# A nanobody against a Proteus phage antitermination protein

The target, a phage antitermination protein from Proteus: MKNISKILEEWGAWVANDPIIFCLLNKKKTIPEKIKLRKQCTHHKANIINDLMKMLMIYNKEDYQLLINYYVFGKTFIELAKYEKCSDTYIGKKLKKAEGLVEGMLIFYMKIENIKRLK

The starting nanobody: DVQLVESGGGLVQAGGSLRLSCAASGFTFEDYTMYWGRQAPGKGREWVSGIDEFEIRTAYASSVKGRFTISRDNAKNTLYLQMNNLKPEDTALYYCAKGKTGLLFKLTVDNFDYWGQGTQVTVSS

Predicted structure:
């Protein structure tokens, strides 16, 4: 389903516009206006995605950094390929893999929340 | 105040199609699981379909699976039900409902927090 990339776009816009979260990224990088102007997710959704991203940072830092660079800092496939010293086609494959990991974590997170909220 | 206003019902011949809409206000629509329910004359409320806030999980009552499609447009605060291949037994008052919490996805009317007045769907043979 193509919803995960839209979810991450809205999350990235939320992160880009949160001065506390941006400071915690500890970067001097400029966030493009196009990212800041995207529709932001709600605080509720941001808290959920933030928890998943914290887990991803521990479990698979490379995929975490790719998602941050793409969705928060607005890096192009060409820029990411230069950082990774690979082709932009390969970056596209890596992004799809990283998105799939987040989608799987989100599905599992929601299943666990169903169990907890039954009582 | 939570408000849910259904529209798009009507009279249709068996085998036909209808698309129901539900305009939501008074709450953060995109944060909640949303549902369709129905009530046929002389019967209790029946859970029909649900869609979660991320649009990842959808579910359908066995009686409508494969014929009905739930969707939502969070930018327009609107819930939809596409009903295809309608049967006389689909005749009912259809209403949308807000779930009690944003992360709970439960296949019963017991999870309906608020619901609208409904829109009548009548399927003639």
């Amino acid at each position: 389903m193509k919803n995960i990339s839209k979810i991450l776009e809205e999350w990235g816009a939320w992160v880009a516009n949160d001065p506390i979260i941006f400071c915690l990224l500890n970067k001097k990088k400029t966030i493009p206006e196009k990212i800041k102007l995207r529709k932001q997710c709600t605080h509720h959704k941001a808290n959920i995605i933030n928890d998943l991203m914290k887990m991803l940072m521990i479990y698979n830092k490379e995929d975490y950094q790719l998602l941050i660079n793409y969705y928060v800092f607005g890096k192009t496939f060409i820029e990411l390929a230069k950082y990774e010293k690979c082709s932009d086609t390969y970056i596209g494959k890596k992004l799809k893999k990283a998105e799939g990991l987040v989608e799987g974590m989100l599905i599992f997170y929601m299943k666990i929340e169903n169990i907890k909220r039954l009582k | 105040d939570v408000q849910l206003v259904e529209s798009g019902g009507g009279l249709v011949q068996a085998g036909g199609s209808l698309r129901l809409s539900c305009a939501a206000s008074g709450f953060t629509f995109e944060d909640y699981t949303m549902y369709w329910g129905r009530q046929a004359p002389g019967k209790g409320r029946e859970w029909v379909s649900g869609i979660d806030e991320f649009e990842i999980r959808t579910a359908y009552a066995s009686s409508v699976k494969g014929r009905f499609t739930i969707s939502r447009d969070n930018a327009k605060n609107t819930l939809y039900l596409q009903m295809n291949n309608l049967k006389p037994e689909d005749t009912a008052l259809y209403y949308c409902a807000k779930g009690k919490t944003g992360l709970l996805f439960k296949l019963t009317v017991d999870n309906f927090d608020y619901w609208g007045q409904g829109t009548q769907v009548t399927v003639s043979s």

Numbering is sequential along each chain and follows no antibody scheme. All structures and outcomes here were model predictions, and experiments might show otherwise.

The site centred on a hydrophobic patch formed by the target's helical residues Ile7, Ile48, Ile49, Leu106, Ile107 and Met110. The binder's CDR2 loop covered it with Phe54 and Ile56. On one flank, acidic CDR1 residues met target Lys39, Thr42, His44 and Lys45, while on the other, CDR3 ran along the target from Met110 to Leu118.

## CDR2 and CDR3 around target Met110

Variant E55R+R57E+L103S was predicted to be a poorer binder than the starting design, the first incumbent. Binder Arg57 and Leu103 had both rested against target Met110. Serine offered less nonpolar surface and two charges were reversed, but without a reliable pose the cause stayed uncertain.

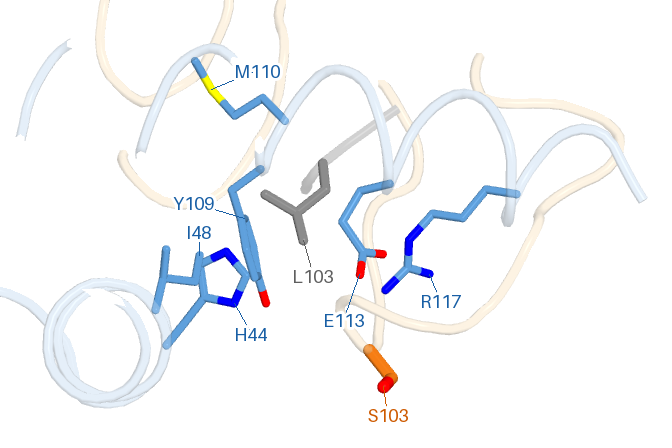
L103S on the earlier pose near target Ile48, Met110 and Glu113, with the old side chain gray, the new one orange and target residues blue. The close-ups each come from a single predicted structure, whose polar contacts are dashed; a bond that most other predictions lack is treated as absent in the text.

Relative to the incumbent, I56D+L104F+F105P made the predicted interaction far weaker, and no dependable pose emerged. Binder Ile56 had touched target Ile7, Leu106, Ile107 and Met110, probably poor surroundings for aspartate. Proline may also have disturbed the backbone hydrogen bond from binder position 105 to target Asn114.

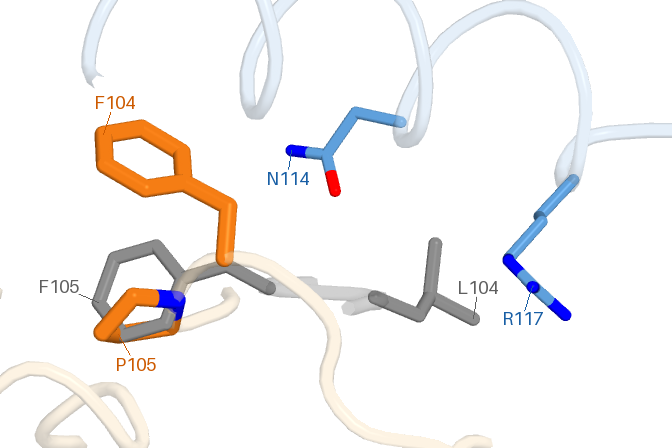
L104F and F105P on the earlier pose, beside target Asn114 and Arg117.

When R57N+L103H+L104F was modelled, the complex was stabilized, and this variant became the incumbent. The pose shifted. Binder Asn57 hydrogen-bonded to the backbone of target Ile107, and position 104 left target Arg117 for Tyr109, Met110 and Glu113. Binder His103 had no steady partner, while Glu30 moved its salt bridge from target Lys39 to Lys45. No single substitution could be credited.

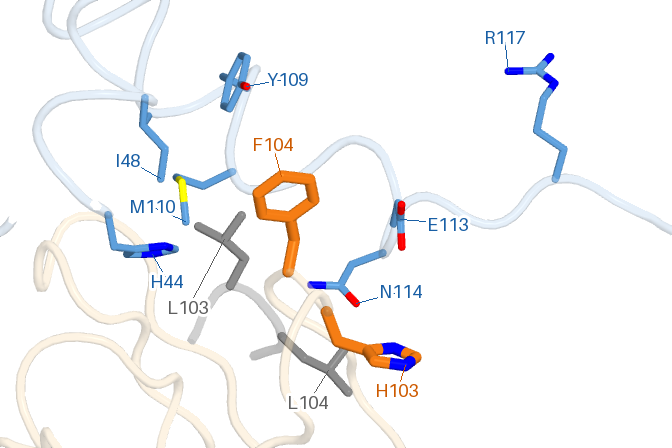
L103H and L104F with target Tyr109, Met110, Glu113 and Arg117.

For D52R+E55D+F105H, predicted binding went sharply downward, leaving the pose unresolved. Binder Asp52 had only grazed target Met110, so a long arginine may have lacked room. The other substitutions could have disturbed binder Glu55's contact with target Lys2, or the backbone bond between binder Phe105 and target Met110.

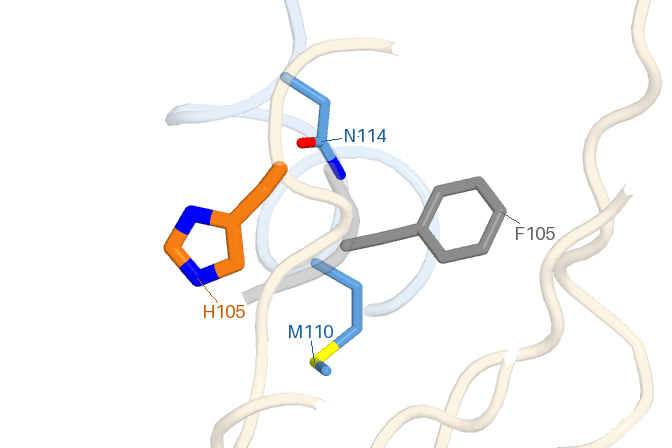
F105H on the earlier pose, near target Met110 and Asn114.

Variant F54T+F104T+F105Q behaved in the model as a severely compromised binder that could not be placed reliably. Binder Phe54 had filled the hydrophobic patch, and Phe104 had lain against target Tyr109 and Met110. Exchanging aromatic rings for smaller polar groups probably removed too much packing.

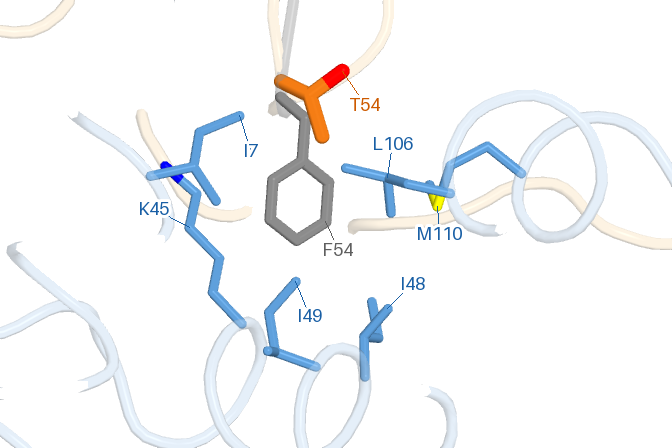
F54T on the earlier pose, among target Ile7, Ile48, Ile49 and Leu106.

Compared with the incumbent, G99A+F105I+K106R weakened the predicted interaction. Binder position 105 switched its backbone bond from target Met110 to Asn114, and position 106 traded a salt bridge with target Glu113 for contact with Leu118. Binder Ala99, like the glycine, made no lasting contact. New packing by binder His103 apparently did not compensate.

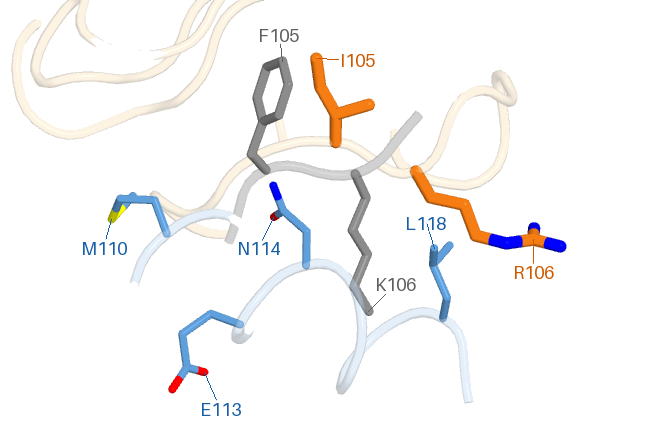
F105I and K106R with target Met110, Glu113, Asn114 and Leu118.

## The flanks at target Lys45 and Glu113

When E30S+E53L+N111D was modelled, the complex was about as stable as before, and the incumbent stayed. Binder Ser30 lost the salt bridge to target Lys45, while Leu53 kept the packing against target Lys45 and Met110 but lost a hydrogen bond to His44. Binder position 111 remained off the interface. Binder Asn57 and Lys106 also lost polar bonds, so the contacts did not explain the even result.

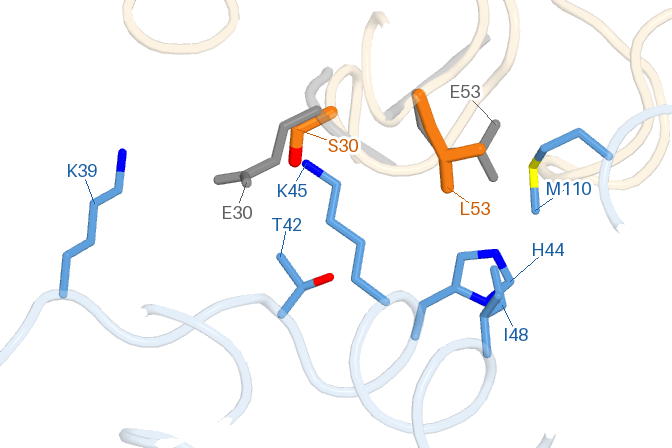
E30S and E53L near target Thr42, His44, Lys45 and Met110.

With E53M+F105T+K106R, predicted binding moved upward, and all three substitutions were carried forward. Binder Met53 gave up the hydrogen bond to target His44 but lay against His44, Lys45, Ile48 and Met110, plausibly a good setting for a flexible nonpolar chain. Binder Arg106 kept the salt bridge to target Glu113, which Thr105 only brushed. The backbone bond to target Met110 now came from binder Phe104, and binder His103 reached target Tyr109. The individual contributions remained unseparated.

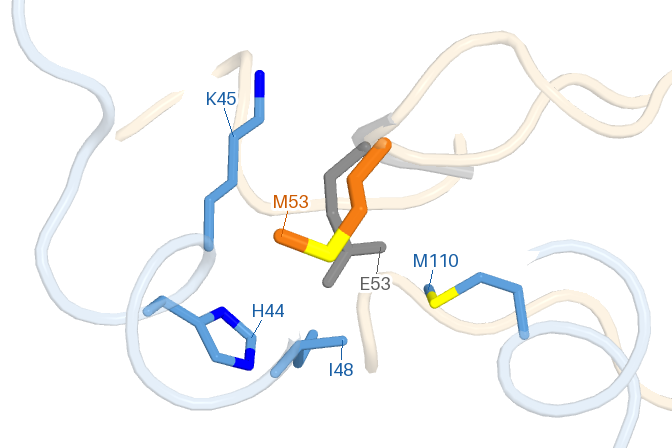
E53M among target His44, Lys45, Ile48 and Met110.

Variant E30S+H103L+F104Y was predicted to be a much poorer binder, with no trustworthy pose. Binder Glu30 had paired with target Lys45, and His103 and Phe104 had engaged target Met110. Since E30S had appeared in a neutral combination, suspicion fell more on the CDR3 substitutions.

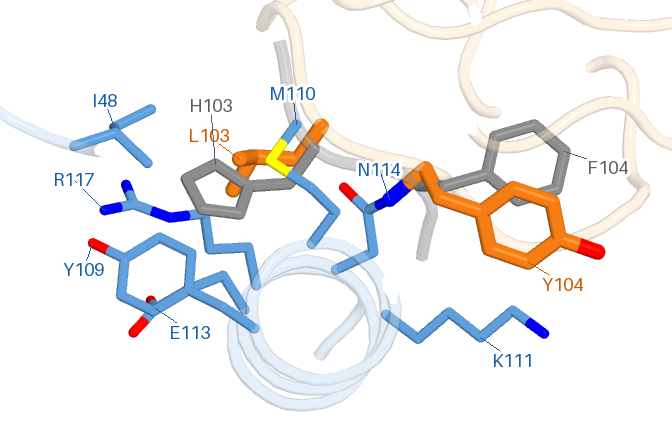
H103L and F104Y near target Tyr109, Met110 and Lys111.

Against the incumbent, E30T+M53Q+R106K made the computed interaction far weaker and the pose uncertain. Threonine removed the charge facing target Lys45, and glutamine brought a polar amide toward target Ile48, either of which could have hurt. Lysine retained the positive charge that had paired with target Glu113.

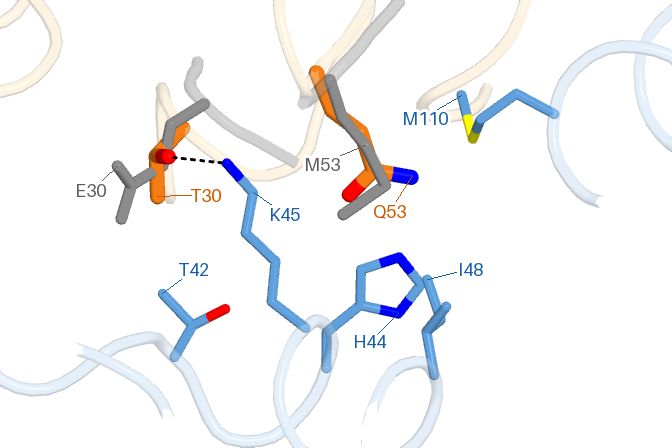
E30T and M53Q with target Thr42, Lys45, Ile48 and Met110.

When T28H+D31E+F54D was modelled, the complex was strongly destabilized and had no clear arrangement. Burying a carboxylate where binder Phe54 had met the hydrophobic patch seemed the likeliest cause. However, binder Thr28 had skimmed target Thr42 and binder Asp31 had hydrogen-bonded to it, so CDR1 may have contributed.

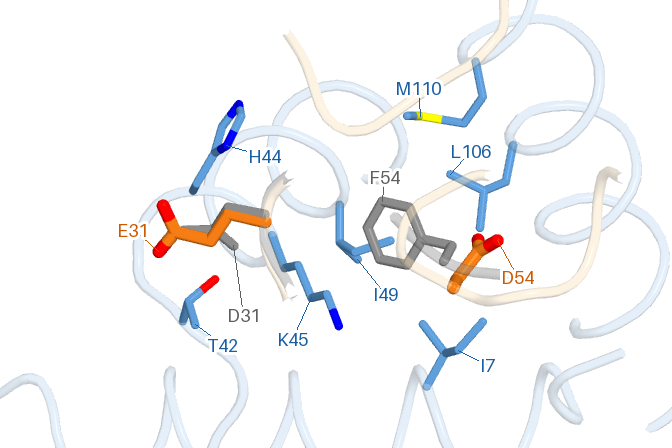
D31E and F54D on the earlier pose, with target Ile7, Thr42, His44 and Ile49.

For E30L+I56M+F104P, predicted binding fell steeply, and the binder could not be positioned with confidence. Proline lacks an amide hydrogen and may have broken the backbone pairing with target Met110. Leucine could not form the salt bridge to target Lys45, and methionine changed the shape presented to target Leu106 and Ile107.

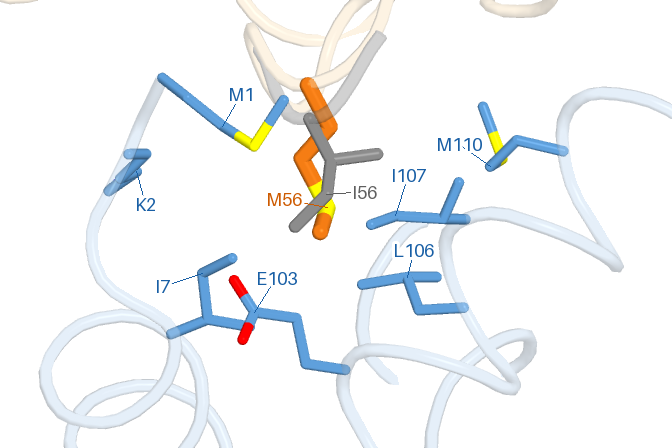
I56M near target Ile7, Leu106, Ile107 and Met110.

## CDR3 at the end of the target helix

Variant F104L behaved as an improved binder in the model and became the incumbent. Leucine, the starting residue here, kept the backbone bond with target Met110. The gains appeared next door: binder His103 bonded to the backbone of target Ile112, and binder Thr105 settled against target Lys111 and Ile112. The smaller side chain probably let the loop sit closer.

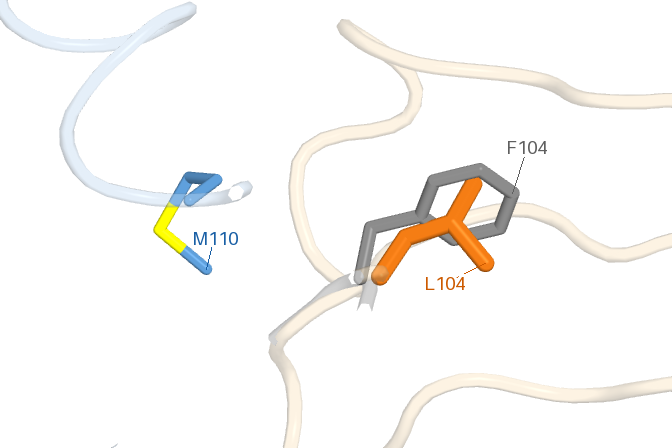
F104L beside target Met110.

Relative to this incumbent, H103L made the predicted interaction much weaker. Binder His103 had hydrogen-bonded to the backbone of target Tyr109 and Ile112, whereas leucine, with no polar side-chain atoms, touched only Met110. Binder Thr105 also lost its packing against target Lys111 and Ile112, suggesting that histidine had anchored the loop.

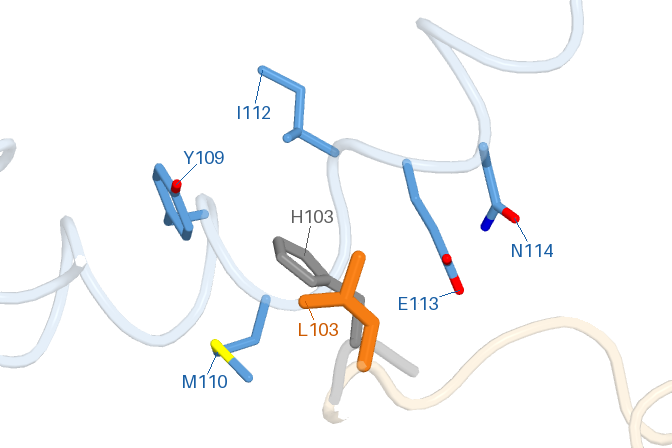
H103L with target Tyr109, Met110 and Ile112.

## The hydrophobic patch and its borders

When F54L was modelled, the complex was greatly destabilized. Binder Leu54 still reached target Ile7, Lys45, Leu106 and Met110, but no longer Ile48 or Ile49, and binder His103 lost its bond to target Ile112. Hydrophobicity alone seemed insufficient without the reach of the ring.

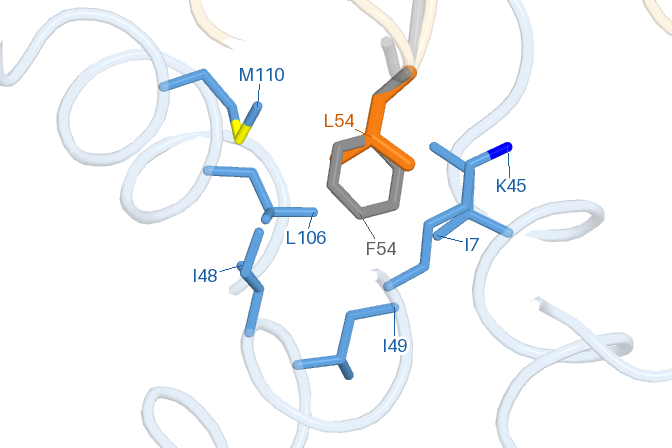
F54L among target Ile7, Ile48, Ile49, Leu106 and Met110.

With F54R, predicted binding dropped sharply, and no convincing pose remained. Arginine had length to offer, but its charged tip was presumably costly to bury among the nonpolar target side chains that had surrounded binder Phe54.

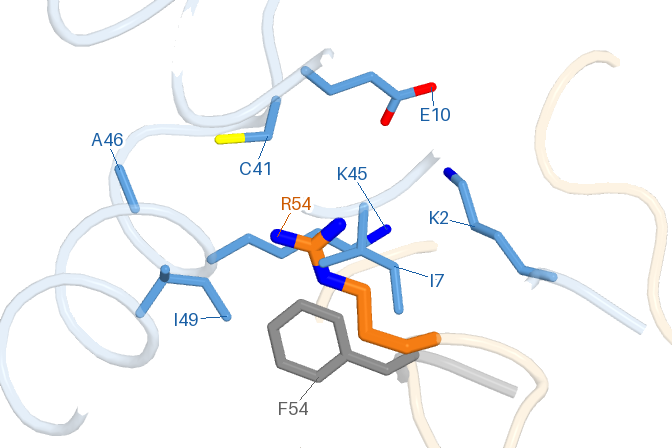
F54R on the earlier pose, near target Ile7, Glu10, Lys45 and Ile49.

Variant D31W+E55D+N57S was computed to be a far poorer binder, without a settled pose. Binder Asp31 and Asn57 had hydrogen-bonded to target Thr42 and Ile107 respectively, whereas binder Glu55 had made only marginal contact. Tryptophan may have crowded the first bond's site, and serine may have been too short for the second.

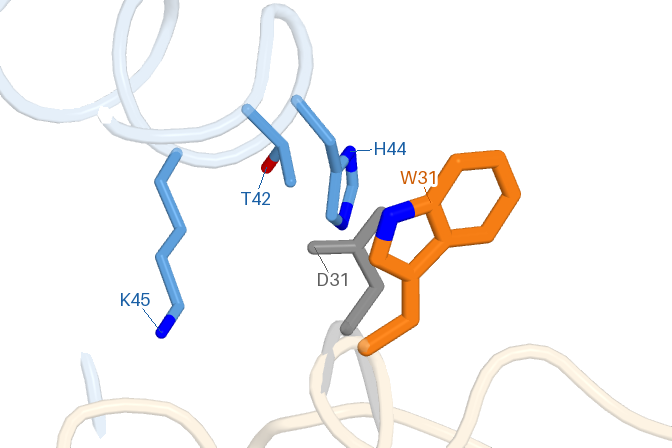
D31W beside target Thr42, His44 and Lys45.

Compared with the incumbent, L104W left the predicted interaction far weaker. Tryptophan kept the backbone bond to target Met110 and added contact with Lys111. However, binder His103 lost both its bonds to the target backbone, and binder Thr105 lost target Lys111. As with phenylalanine, bulk here appeared to come at the neighbours' expense.

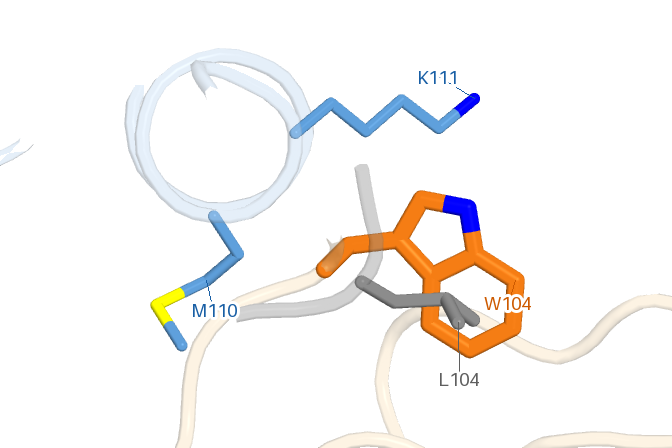
L104W with target Met110 and Lys111.

## What this target wants from a binder

The best design overall was the incumbent established by F104L, which differed from the start by E53M+R57N+L103H+F105T+K106R. It was predicted to bind far better than the start, with moderate confidence in the modelled interface.

Its sequence: DVQLVESGGGLVQAGGSLRLSCAASGFTFEDYTMYWGRQAPGKGREWVSGIDMFEINTAYASSVKGRFTISRDNAKNTLYLQMNNLKPEDTALYYCAKGKTGHLTRLTVDNFDYWGQGTQVTVSS

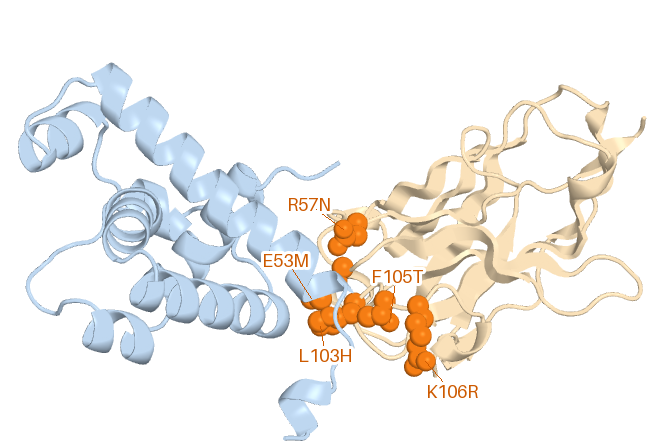
The whole final complex, with the target pale blue, the binder pale orange and side chains that differ from the start as orange spheres.

The predictions favored a nonpolar CDR2 core, with binder Phe54 spanning the helical patch between flexible Met53 and branched Ile56. In CDR3, they favored His103 for its hydrogen bonds to the target backbone, next to a moderately sized Leu104 whose main chain paired with target Met110. Single substitutions supported the choices at binder positions 54, 103 and 104, while the others rested on combinations.

Around that core, the favored design placed polar groups: binder Asp31 at target Thr42, binder Asn57 at the backbone of target Ile107, and binder Thr105 and Arg106 at target Glu113. In this pose, the predictions argued against a smaller or charged residue at binder position 54, a nonpolar replacement for His103, and a bulky aromatic at 104, where an added contact could cost the loop its neighbouring hydrogen bonds.